User: The target is a peroxiredoxin family protein from Xanthocytophaga: MKLSLGQTAPEFSTTDVYGKQISLKDFQGRKLLLAFQRNAACPFCSYQLFRLNKIYPQLQEKGLEVLVFFESQAEAILKSSFLTDQKLTIISDPKRKIYTQYGAEITADKIEKVFAIPSRMEDLQASQALKLASTEKEDGVNQAALPAAFLLDEKAIIRHIHYGQDLGDNIPLDAVSAFANQK

The starting nanobody, numbered sequentially along its chain: QVQLVESGGGLVQPGGSLRLSCAASGSYGGISITGWYRQAPGKQRELVAHIMSSGLTNYADSVKGRFTISRDNAKNTVYLQMNSLKPEDTAVYYCNEWHFPIDDAWNILNTGKTSWGQGTQVTVSS

Folding the sequences together gives this model.
Amino acid sequence: MKLSLGQTAPEFSTTDVYGKQISLKDFQGRKLLLAFQRNAACPFCSYQLFRLNKIYPQLQEKGLEVLVFFESQAEAILKSSFLTDQKLTIISDPKRKIYTQYGAEITADKIEKVFAIPSRMEDLQASQALKLASTEKEDGVNQAALPAAFLLDEKAIIRHIHYGQDLGDNIPLDAVSAFANQK
Amino acid sequence: QVQLVESGGGLVQPGGSLRLSCAASGSYGGISITGWYRQAPGKQRELVAHIMSSGLTNYADSVKGRFTISRDNAKNTVYLQMNSLKPEDTAVYYCNEWHFPIDDAWNILNTGKTSWGQGTQVTVSS
């Protein structure tokens, strides 16, 4: 079920890829970006993280933290030198338990849609040129998964929702920066 | 590997027409995106039009209504019909194809390969 603006974000408790305990309650008093990515082999996901990591110190200074979710197994994520070099907290949710709580979509009829969008093809080329995405094959990964993202205020109230409309439709980072600067 | 052979460029007066052809050697199952990009002197290469194996098409705003992209499956050839040509359409036109093998669906986005033609000059001048 898709979420609505102004509701309290669904609670979760999980671990990051290194085994550190992560609960939504741990972020009371801080703004939060929840970024539901597809999988570690997705070039759009890696390119988004590449760009997000460049602005992350500024976001953190403004009191906004970032949690990144992948449907990849933690073992596959840890094999990626790019993903392990990021300063971002990465959570593996291969059963999509938390994705489902947040209404993240899977739809096979949107796979070809991304190819009709020139800016997505530019992102694909840029990600491939930088060799960001994992080459590890994973069983059970859903290739039709769409990204989603949520901006939460200091009381965990949802103030911005982005449900991706194609495989490369990640939340615009301008929206993340604007939210971090907002008082 | 797909090889792309372009033809049909040339010199034409404003308001004239040209038809570009892009013949591909080899074709596989899966998703393919075949199209035309152009590059004018001192400018970056830009998408003109493309057609996907599903039949879906996309056009740059500057050419909508004047250019038509189509595919002849029997000849494995993609055509760009360019009507009402303007001096602004003067450029080298490149055929491009992305090919994504369908049997590698777990990571279809990363397995895509692209090929470029050598380019064909289109000049629109009085």

Expert: All structures and binding effects here are predictions rather than measurements, and may be mistaken.

User: What do the CDR3 swaps F100V and I108L do?

Expert: They are predicted to weaken binding. Both positions stay hydrophobic, but neither this design nor the start has a reliable placement on the target, so contacts offer no explanation.

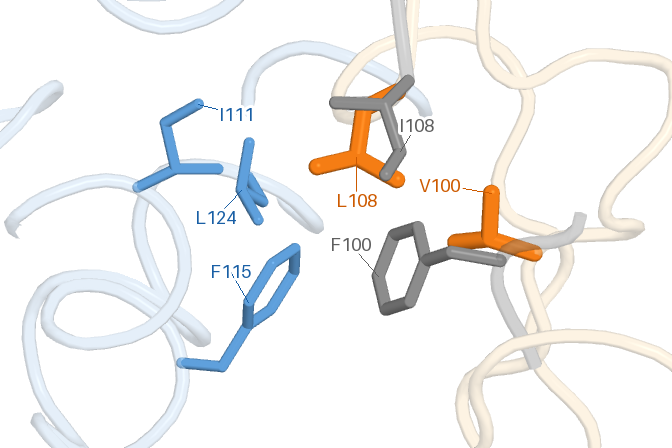
Binder swaps F100V and I108L with target I111, F115 and L124, with old side chains gray, new ones orange and target residues blue. These views use one predicted model apiece and draw its polar contacts as dashes; the text counts only contacts that most of the models share.

User: And Y28I in CDR1 with W98P in CDR3?

Expert: That pair is computed to be unfavorable. Two aromatic side chains go and proline restricts the backbone, but with docking still uncertain, the cause is unknown.

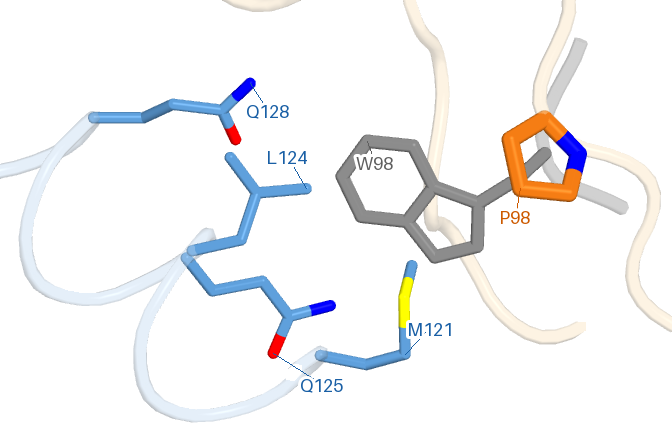
W98P beside target M121, L124, Q125 and Q128.

User: What about I31A and I33K in CDR1, plus N110R in CDR3?

Expert: This design is predicted to weaken binding. It trades hydrophobic bulk for positive charge without settling into a trustworthy pose.

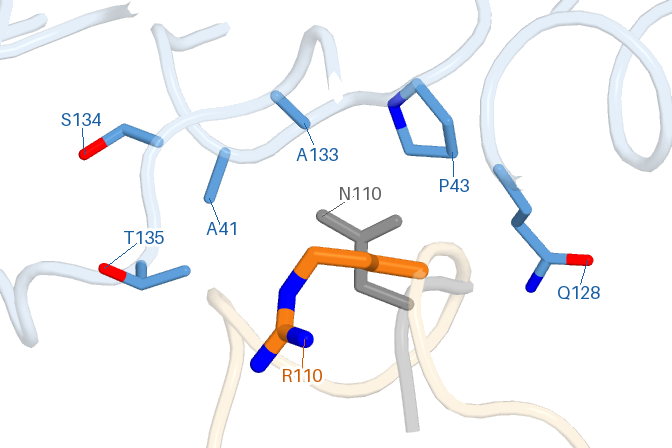
N110R near target A41, P43, S134 and T135.

User: How do W98V, F100M and A105P fare, all in CDR3?

Expert: Together they are computed to be unfavorable. Again two aromatics go and a proline arrives, with no dependable contacts to interpret.

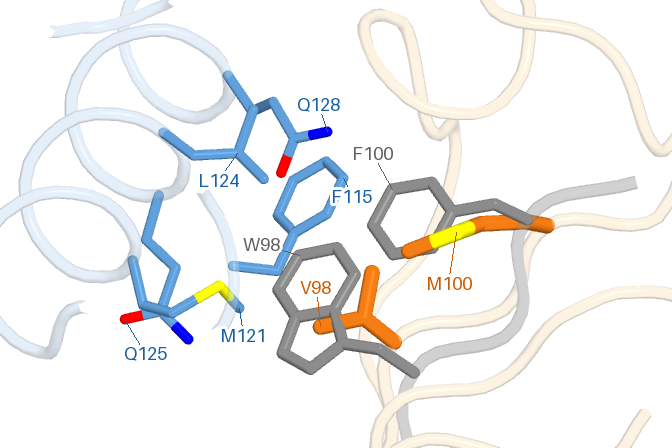
W98V and F100M with target F115, M121, L124 and Q125.

User: And I31N, N58F and L109H, one in each CDR?

Expert: They are predicted to weaken binding, so the start remains the current lead. Two hydrophobic side chains turn polar and a polar one turns aromatic, but the placement stays unresolved.

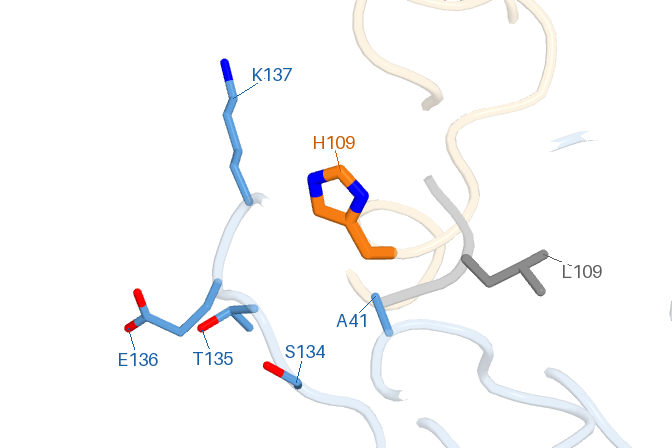
L109H near target A41, T135 and K137, with the old binder overlaid on the new pose.

User: What does N107D in CDR3 do alone?

Expert: It is predicted to strengthen binding and gives a new lead. The nanobody now docks confidently: its D107 forms a salt bridge with target R38, hydrogen-bonds to N39 and rests against N39, A41 and C42. Aspartate is about the size of asparagine, so its negative charge probably anchors CDR3 to this target loop.

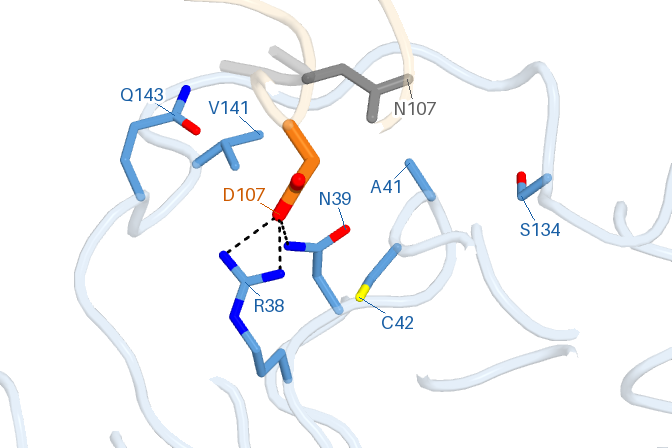
N107D among target R38, N39, A41 and C42.

User: Building on that, what about I102R, N110L and T114N in CDR3?

Expert: The trio is computed to be favorable and is carried forward, though the contacts don't show why. Binder position 102 has no stable partner before or after. Binder N110 lies against target A41 and hydrogen-bonds to the S134 backbone, whereas leucine only brushes that area. Binder position 114 shifts from grazing target Q128 to grazing Q125.

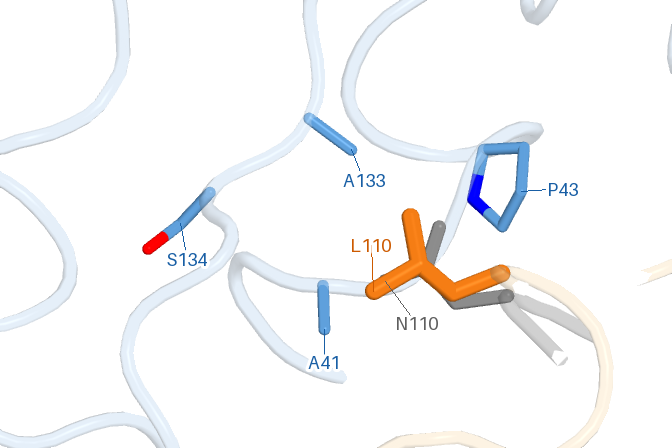
N110L with target A41, P43, A133 and S134.

User: And G112P in CDR3?

Expert: That swap is predicted to weaken binding and is dropped. The glycine's backbone hydrogen bond to target Q128 gives way to packing, and binder L47, W98 and F100 lose contact with target P118, Q128 and M121, respectively. Proline's rigidity may shift the nanobody along this helix.

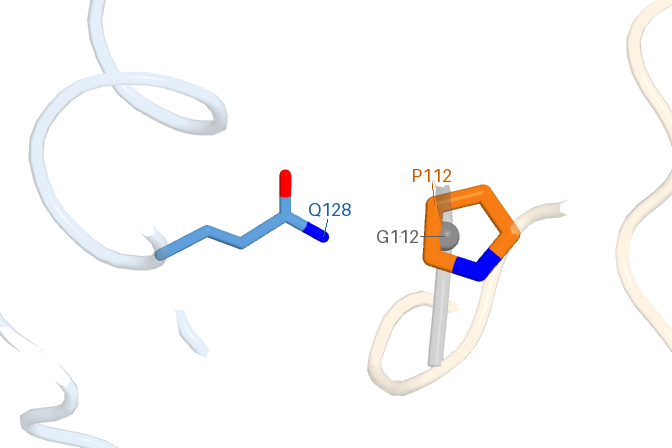
G112P next to target Q128.

User: What happens with L109F, T111N and G112N in the same loop?

Expert: They are predicted to strengthen binding, making this the current lead. Binder F109 keeps leucine's contacts with target P43, F44, F115 and L167 and adds C42 and L124, so the ring plausibly fills this hydrophobic pocket better. Binder N111, replacing a threonine with no steady partner, skims target K137, while N112 only skims Q128, losing the backbone bond. Other contacts come and go, with framework Y37 gaining a hydrogen bond to target Q125, and no single swap can take the credit.

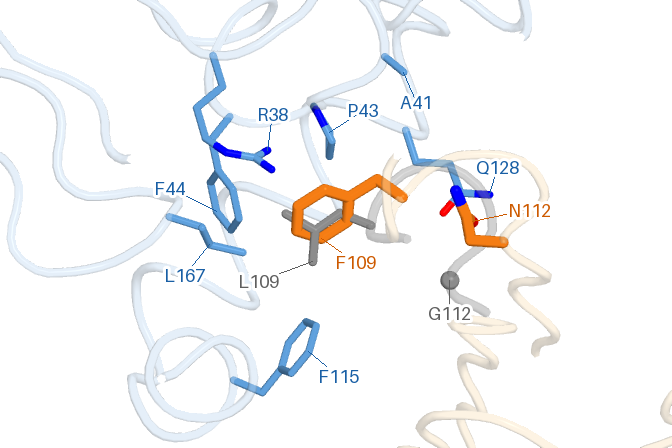
L109F and G112N with target P43, F44, F115, Q128 and L167.

User: How about I31G in CDR1 with F109Y and N112L in CDR3?

Expert: This design is computed to be strongly unfavorable and is discarded. Binder Y109 retains only target P43 from the pocket, perhaps because its hydroxyl is costly to bury. Glycine gives up isoleucine's contact with target F115, while binder L112 leans on target L124 instead of grazing Q128. Hydrogen bonds to target D139 and Q143 also vanish, so the blame may be shared.

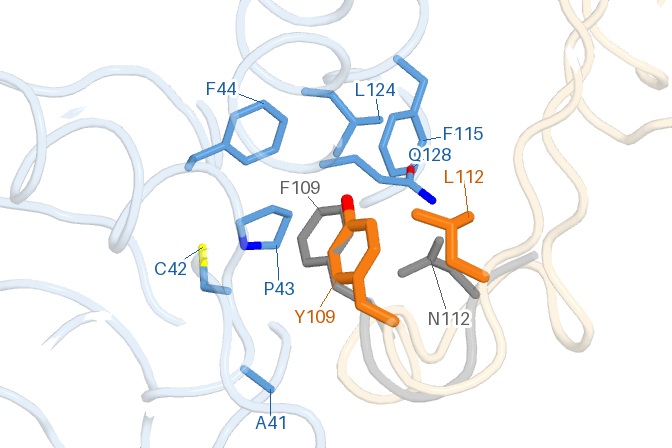
F109Y and N112L with target P43, F44, F115 and L124.

User: What if CDR3 position 110 reverts, through L110N?

Expert: The reversion is predicted to weaken binding, so leucine stays. In the current lead it lies along target T135, E136 and K137, whereas asparagine reaches only K137. In this setting, leucine may better cover the nonpolar parts of that loop.

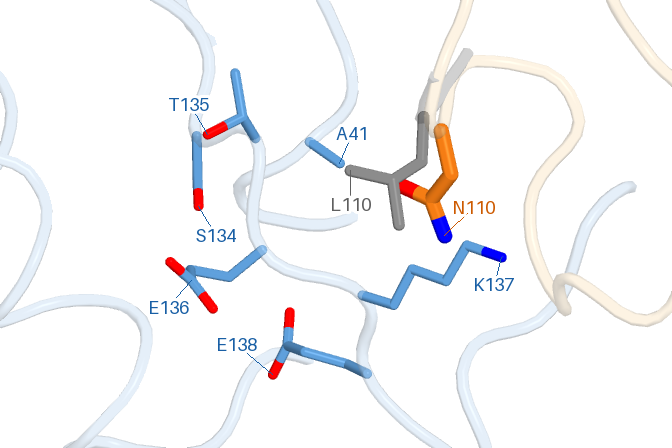
L110N beside target T135, E136 and K137.

User: And N58A in CDR2?

Expert: It is computed to be favorable and is kept. Alanine still touches target A116, but loses asparagine's hydrogen bond to that residue's backbone and its contact with P118. Framework E46 also ends up near the like-charged target E122. These contacts don't account for the gain.

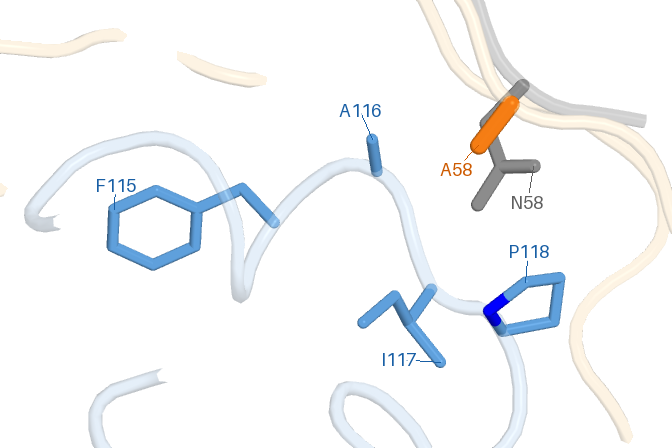
N58A near target F115, A116 and P118.

User: What do W98M and N112I do in CDR3?

Expert: They are predicted to strengthen binding, and both join the current lead. Binder M98 keeps tryptophan's contacts with target L124 and Q125 but releases M121 and Q128. Binder I112 sits against target Q128, where the previous lead's asparagine makes a hydrogen bond. A slimmer, flexible side chain and a nonpolar neighbor may fit this helix better, but their effects can't be separated.

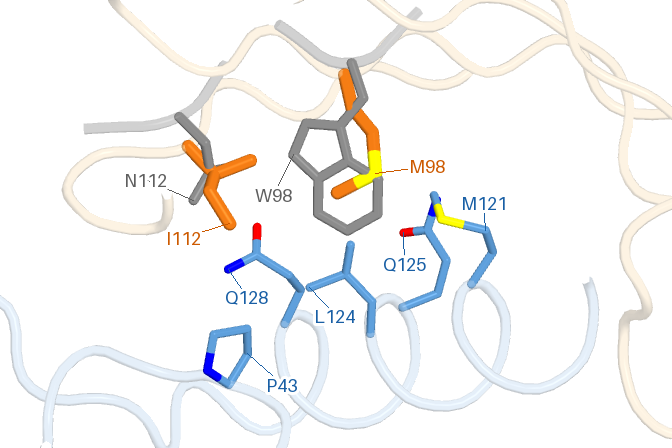
W98M and N112I along target M121, L124, Q125 and Q128.

User: What about H99L together with L110N, both in CDR3?

Expert: Binding is predicted to stay about the same, and the current lead stands. Binder position 99 has no lasting target contact either way, and N110 loosens leucine's packing against target T135 and K137 to glancing touches. Since L110N alone is unfavorable earlier, either H99L compensates or leucine's advantage depends on its surroundings.

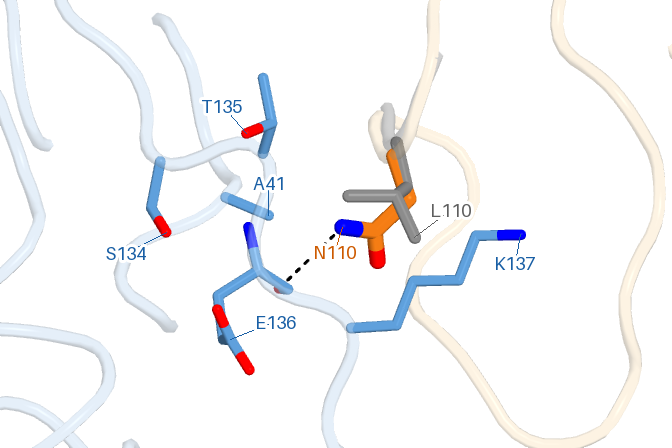
L110N with target A41, S134, T135 and K137.

User: And P101N with W106G, also in CDR3?

Expert: The pair is computed to be favorable and is adopted. Binder position 101 has no steady partner in either form. Glycine keeps the backbone hydrogen bond to target Q143 but sheds tryptophan's contacts with K137, E138 and D139. Meanwhile binder A105 gains target K137, and binder L110 gains target A41. A more flexible loop may settle better, though neither swap is tested alone.

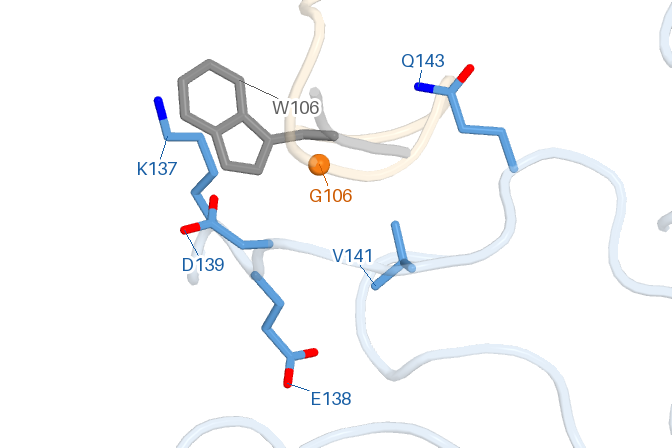
W106G near target K137, E138, D139 and Q143.

User: Which design comes out best, and what does this target want?

Expert: The best is that latest lead, predicted to bind far more strongly than the start. It carries N58A, W98M, P101N, I102R, W106G, N107D, L109F, N110L, T111N, G112I and T114N.

Its sequence: QVQLVESGGGLVQPGGSLRLSCAASGSYGGISITGWYRQAPGKQRELVAHIMSSGLTAYADSVKGRFTISRDNAKNTVYLQMNSLKPEDTAVYYCNEMHFNRDDAGDIFLNIKNSWGQGTQVTVSS

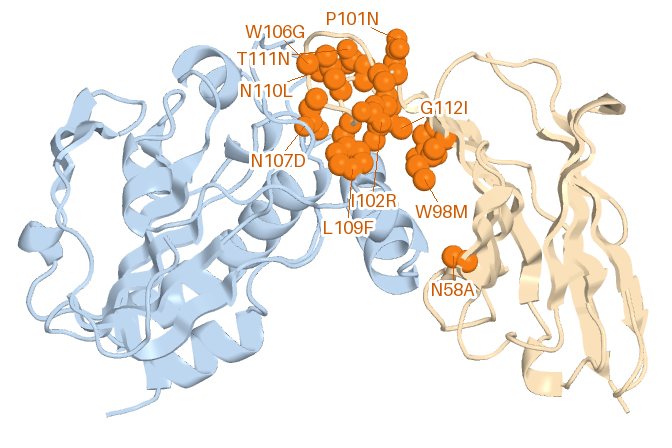
The whole final complex, with the target pale blue, the binder pale orange and side chains that differ from the start as orange spheres.

Most clearly, the predictions favor an aspartate at binder position 107, facing target R38 and N39. They also favor designs with phenylalanine at 109, in the target's hydrophobic pocket of P43, F44, F115 and L167. Binder I33, H50, M52 and F100 surround target F115, while binder Y37, N96 and N114 supply hydrogen bonds to target Q125.

Alanine is preferred at binder position 58 and, less consistently, leucine at 110. Methionine at 98, glycine at 106 and isoleucine at 112 have support only from combined swaps. The predictions argue against proline at 112 and, more tentatively, against polar rings at 109 or removing the isoleucine at 31.